The starting design was an 88-residue minibinder that laid one of its strands alongside a strand of its target, a methyltransferase family protein from Chitinophaga. All structures and binding changes described here were computed, and none was measured.

Target: MTNPFDMDEQQAKDLAAQLGKPQGEDGLKVADHMHVNNGEMSKHAIDVLNISEQDVILEIGPGNGGHAPYAIAKAAGTTYYGIDISATMVAAAKEKNTELIAANRAHFQLGDGITLPYQASFFNKVFTVNTLYFWQDYAQQLAEINRVMQPGGILCIAIRSKSFMEKLPFTKFGFRMFEANDVITLLLENGFTPMHVVKATEEGTTNSGEKFEKDRLLILATPVKGK

Starting design: MKLLERTVYIRLNKEEAEEFLELLKNNKFPDSEFKKILKEKAKEELKKKYGEDVKEDDGMALEINYIKDEDDGPYSLFKVKVFIIKKD

Binder L62, in the second strand, made backbone hydrogen bonds with target M195 and V197. Beside it, A61 rested against target P194 and M195, and E63 lay over target V197 and formed a salt bridge with K199. Binder M1, L3, F83 and I85 covered a target helix bearing N181, I184 and L188. In a binder loop, N27 hydrogen-bonded to target H44, D47 and V48, while F29 sat among target V48, H196 and V198. Binder K35, in the second helix, also leaned on target H196. This design was the first template, and each mutant was compared with the best design up to that point.

In the presence of L3K, M60F and A61F, predicted binding appeared essentially unaffected. F61 reached target I184 and L188, keeping P194 but leaving M195. K3 gave up target I184 and formed a salt bridge with D182, while F60 found no lasting partner. Binder N27 and F29 lost backbone hydrogen bonds to the target. Gains and losses may have cancelled, and the template was kept.

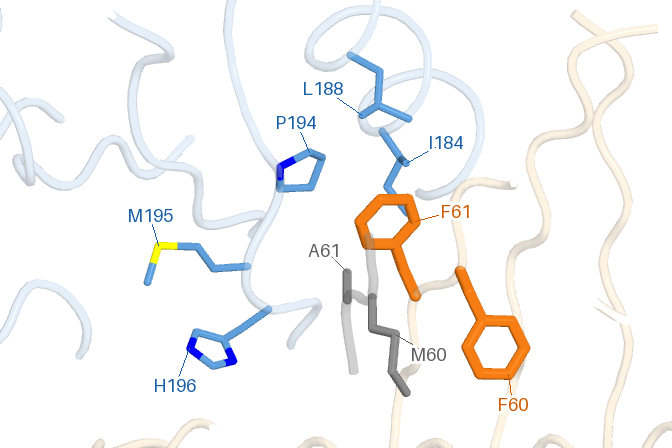
A61F and M60F beside target I184, L188, P194, M195 and H196, with old side chains in gray, new ones in orange and target residues in blue. Each close-up shows one of several predicted models, with close polar atoms joined by dashes; the discussion ignores those that don't recur across predictions.

For E5F, predicted binding was lower. E5, in the binder's first strand, had only grazed target N181, and the mutant could not be placed reliably on the target. An aromatic ring may be a poor neighbor for that polar amide, but so faint an original contact did little to explain the loss.

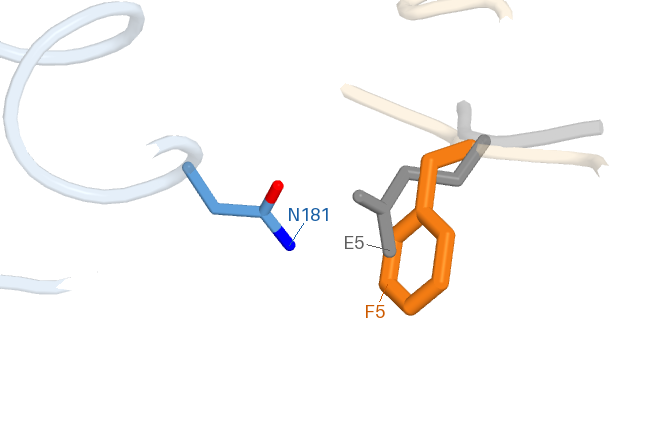
E5F near target N181.

The computed effect of F29M on binding was positive. The loop methionine retained the contacts with target V48, H196 and V198, along with the backbone hydrogen bond to N50, and it also reached target L220. A flexible, unbranched side chain can bend into spaces closed to a rigid ring, which probably let it fill this mostly hydrophobic site more completely. The mutant became the template.

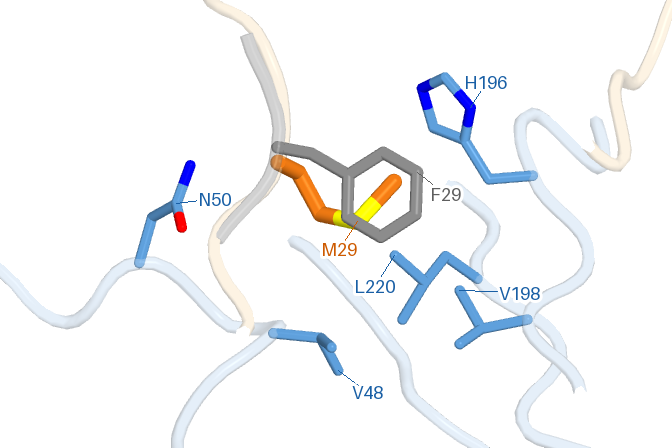
F29M among target V48, N50, H196, V198 and L220.

Here A61N sharply lowered predicted binding. The methyl group of A61 had sat against target P194 and M195, next to the paired strands, and with asparagine no dependable complex emerged. An amide must shed water to enter such a nonpolar spot, and that cost may have gone unrepaid. The mutation was discarded.

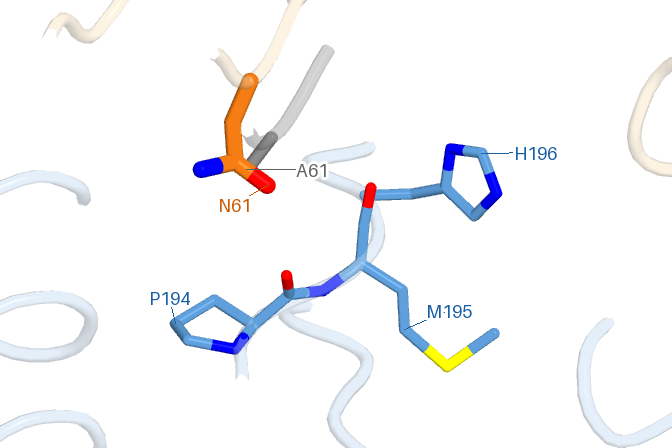
A61N beside target P194, M195 and H196.

Regarding the target, the E63P mutant was predicted to be a far worse binder than the template. E63 had lain across target V197 and K199, whereas the mutant's position was uncertain. Proline lacks a backbone NH and restricts the chain's conformation, so it probably distorted the pairing strand, besides removing a negative charge near the target lysine.

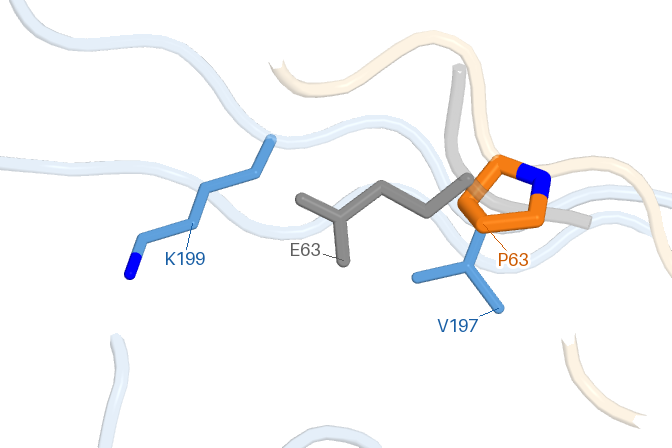
E63P next to target V197 and K199.

The affinity of the mutant combining P30T, K35D and E63W was estimated to be lower than that of the template. W63 kept target V197 and K199 and added A180 and L217. D35 hydrogen-bonded to target H196, while T30 left that histidine for I154 and M195. However, binder N27 lost its contact with target H44 and its hydrogen bonds to D47 and V48. The new contacts apparently failed to compensate for a loosened loop, although no single mutation could be blamed.

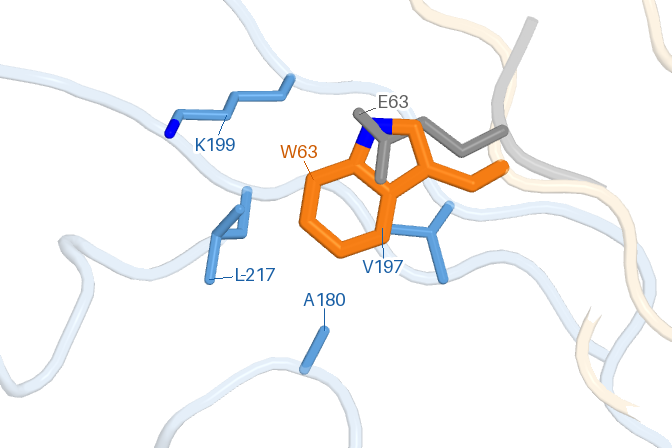
E63W among target A180, V197, K199 and L217.

In the presence of E63K, modelled binding appeared greatly diminished. The glutamate's contacts with target V197 and K199 gave way to an interface that could not be predicted with confidence. Repulsion was a likely cause, because the mutation put a positive charge by target K199, which already had binder K81 nearby. The template remained the F29M design.

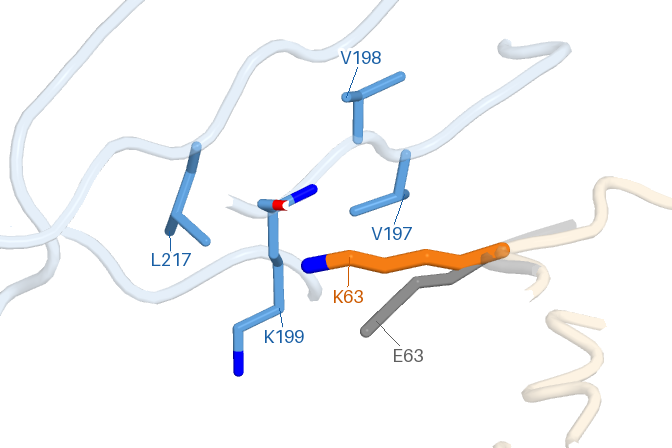
E63K with target V197, V198, K199 and L217, the mutant laid onto the earlier design's pose.

For M29K, E63N and I85A together, predicted binding was much lower, and no reliable arrangement was found. M29K introduced a charge where methionine had nestled among target V48, V198 and L220. E63N removed the acid beside target K199, and I85A shortened the third-strand side chain that had touched target L188. Each was plausibly harmful, but their shares could not be separated.

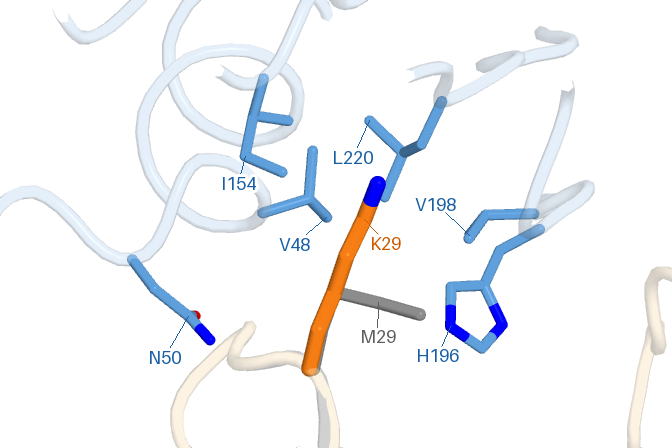
M29K with target V48, N50, I154, H196, V198 and L220, the mutant laid onto the earlier design's pose.

The computed effect of L3I, M60R and E63W on binding was negative. I3 touched target N181 and I184 as leucine had, and R60 made no persistent contact. The binder shifted, with W63 leaving target V197 and K199 for H196, and binder E5 forming a salt bridge with K199. Binder M29 lost target V198, K35 lost H196 and A61 lost P194. The move may have cost more than it gained. Tryptophan at position 63 had now appeared in two rejected mutants, though never alone.

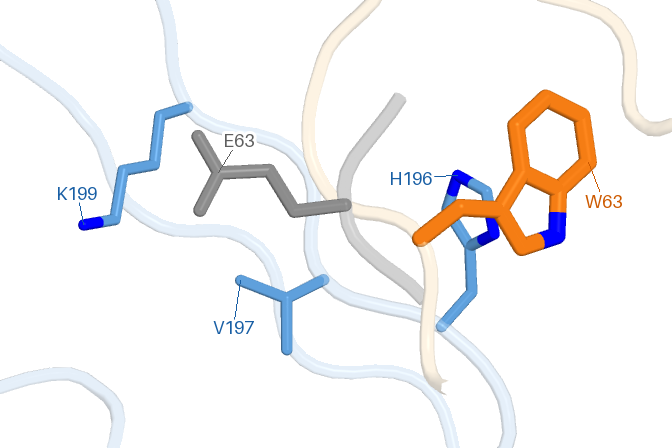
E63W near target H196, V197 and K199.

Here N27D lowered predicted binding by a wide margin. The loop asparagine had lain against target H44, hydrogen-bonded to D47 and made a backbone bond with V48, but the mutant had no well-defined placement. Aspartate has nearly the same shape, so chemistry was the likely cause: an amide able to donate a hydrogen bond had become a negative charge facing the acidic target D47.

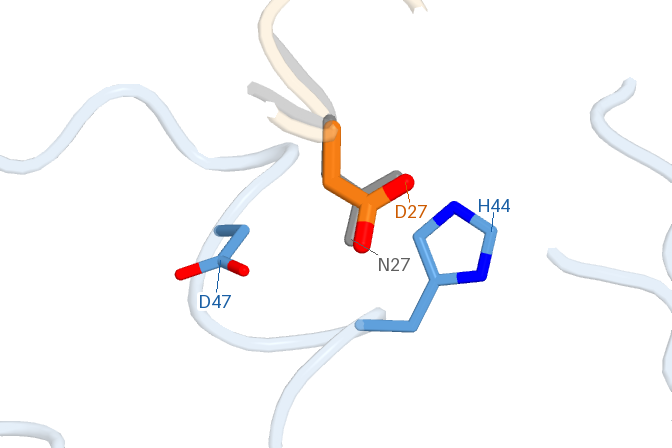
N27D facing target H44 and D47.

Regarding the target, the P30L mutant was expected to be a worse binder than the template. Leucine exchanged the proline's contact with target H196 for I154, M195 and L220. Meanwhile binder N27 lost target H44 and its hydrogen bonds to D47 and V48, just as in the mutant containing P30T. This repetition suggested that proline held the loop in a shape suited to N27, a role worth more than added hydrophobic contact. P30 was retained.

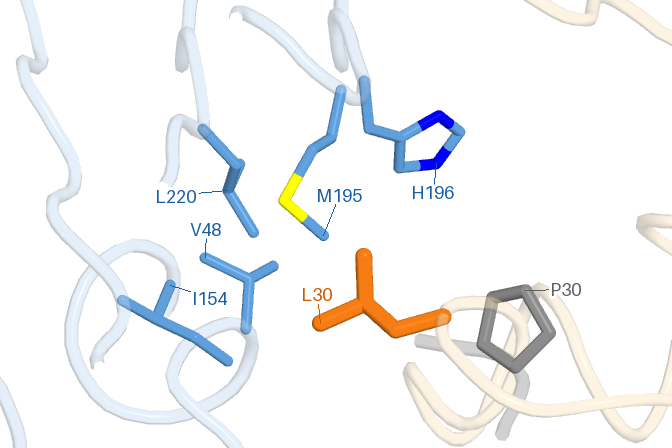
P30L among target V48, I154, M195, H196 and L220.

The affinity of the L3I mutant was estimated to be higher than that of the template. Isoleucine kept target I184 and traded N181 for T185, while binder E5 settled against N181. Side chains branched at the beta carbon favor strands, and this one may also have fitted the target helix better. The earlier loss with L3I, M60R and E63W therefore probably arose from the other mutations. L3I joined F29M in the template.

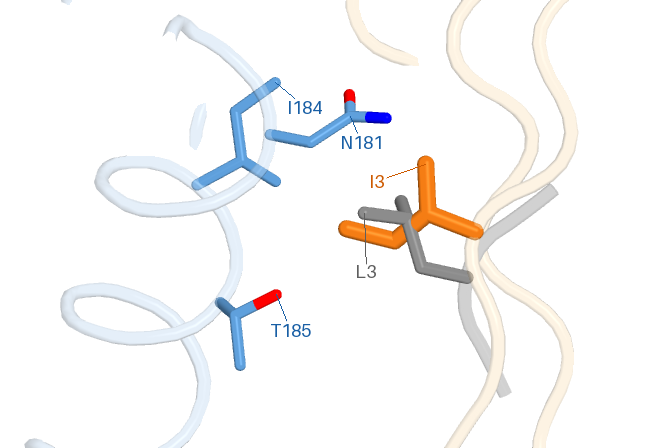
L3I against target N181, I184 and T185.

In the presence of I64F, predicted binding appeared diminished. I64, in the pairing strand, had just brushed target H196 and V197, whereas phenylalanine pressed against H196. The contacts alone did not account for the decline. The ring may have crowded a histidine already flanked by binder M29, P30 and K35, and the template kept isoleucine.

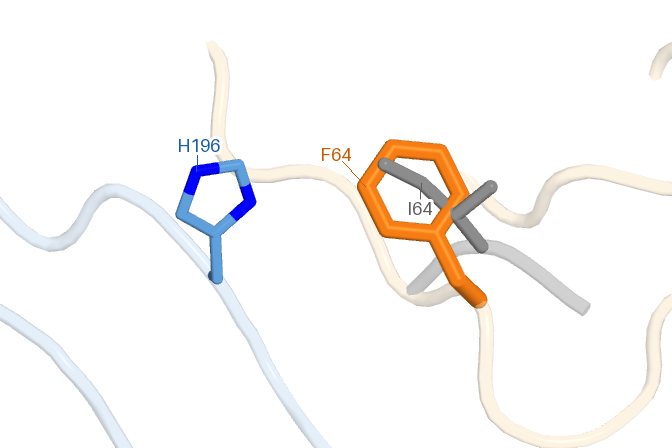
I64F beside target H196.

For D58I, A61N and P74K, computed binding was lower. Binder loop positions 58 and 74 had no stable target contact before or after mutation. N61 moved from target P194 and M195 to V197. Binder M60 formed backbone hydrogen bonds with target M195 and V197, while L62 lost its bond to M195 and E63 lost contact with V197. The strand seemed to have slipped out of its former register, consistent with the poor showing of A61N alone.

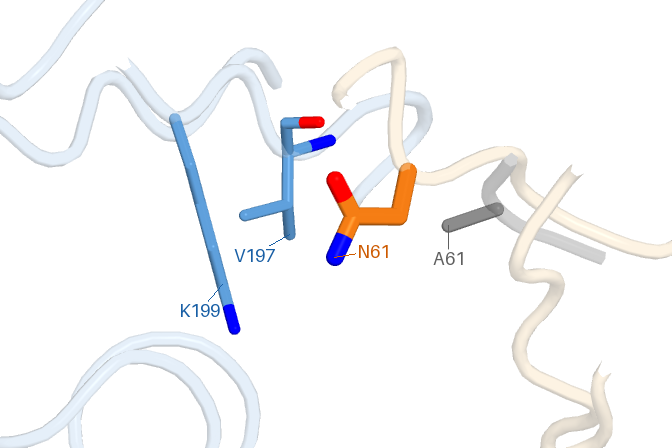
A61N with target V197 and K199, the old binder laid onto the new pose.

The predicted effect of K35Q, L38I and I85F on binding was positive. Isoleucine at position 85 had touched only target L188, but phenylalanine spanned I184, L188 and P194, the hydrophobic patch that F61 had reached earlier. Q35 stayed against target H196 and added a hydrogen bond to it. Position 38, in the binder's second helix, had no lasting target contact with either side chain. Fuller burial and the new bond were both plausible contributors, but neither was tested alone. All three mutations entered the template.

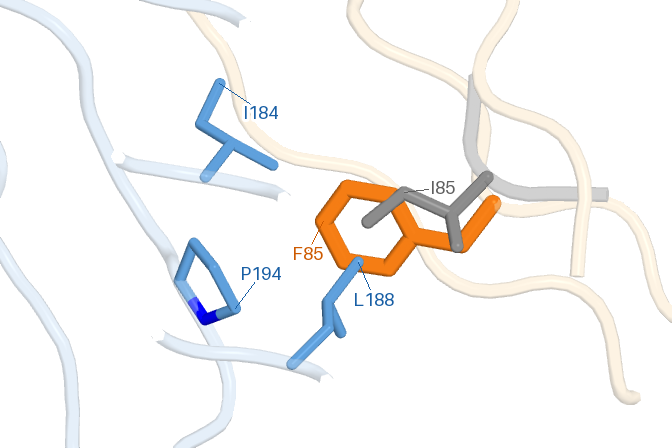
I85F against target I184, L188 and P194.

Here D58I, G59P and A61N greatly lowered predicted binding. I58 stayed clear of the target, and P59, in the pairing strand, only skimmed target L188. N61 kept target P194 and M195 and hydrogen-bonded to the backbone of H196 and V197. However, binder L62 lost its backbone bond to target M195, P30 lost H196 and F83 lost A180. The amide may have competed with the strand pairing, and proline may have strained it further. The mutant was rejected.

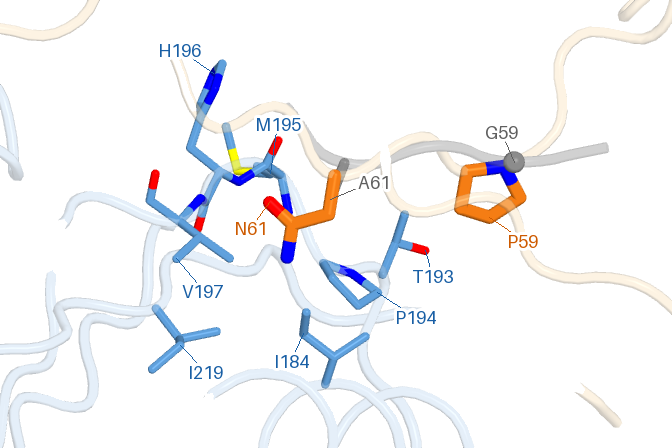
A61N and G59P near target I184, T193, P194, M195, H196, V197 and I219.

The best design thus carried L3I, F29M, K35Q, L38I and I85F. It had a confidently modelled interface and was predicted to bind far better than the starting design.

Final design: MKILERTVYIRLNKEEAEEFLELLKNNKMPDSEFQKIIKEKAKEELKKKYGEDVKEDDGMALEINYIKDEDDGPYSLFKVKVFIFKKD

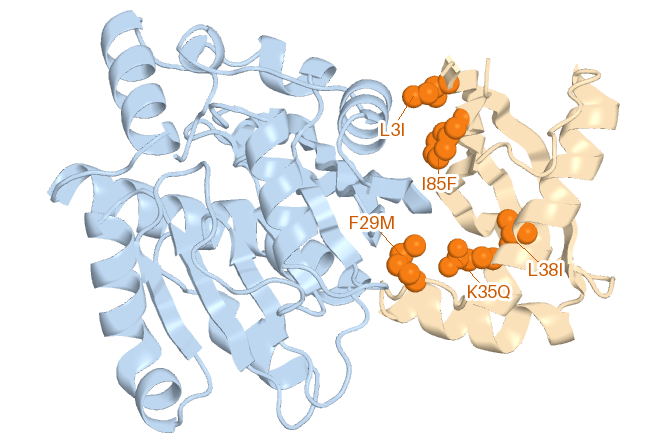
The whole final complex, with the target in pale blue, the binder in pale orange and side chains that differ from the start as orange spheres.

For this target, the predictions favored an intact strand pairing between binder L62 and target M195 and V197, flanked by alanine at binder position 61 and glutamate at 63, facing target K199. They favored hydrophobic cover for the target's I184 and L188 helix, supplied by binder I3, F83 and F85. In the binder loop, they favored a flexible methionine at 29 reaching target L220, proline at 30, and a neutral amide at 27 beside target D47. Glutamine at binder position 35 suited target H196, though it was tested only in combination.

They disfavored a negative charge facing target D47, a positive charge or proline at binder position 63, asparagine at 61, and phenylalanine at 5 or 64. Extra contacts were no guarantee of better predicted binding, especially when they came at the expense of the strand pairing or the loop's hydrogen bonds.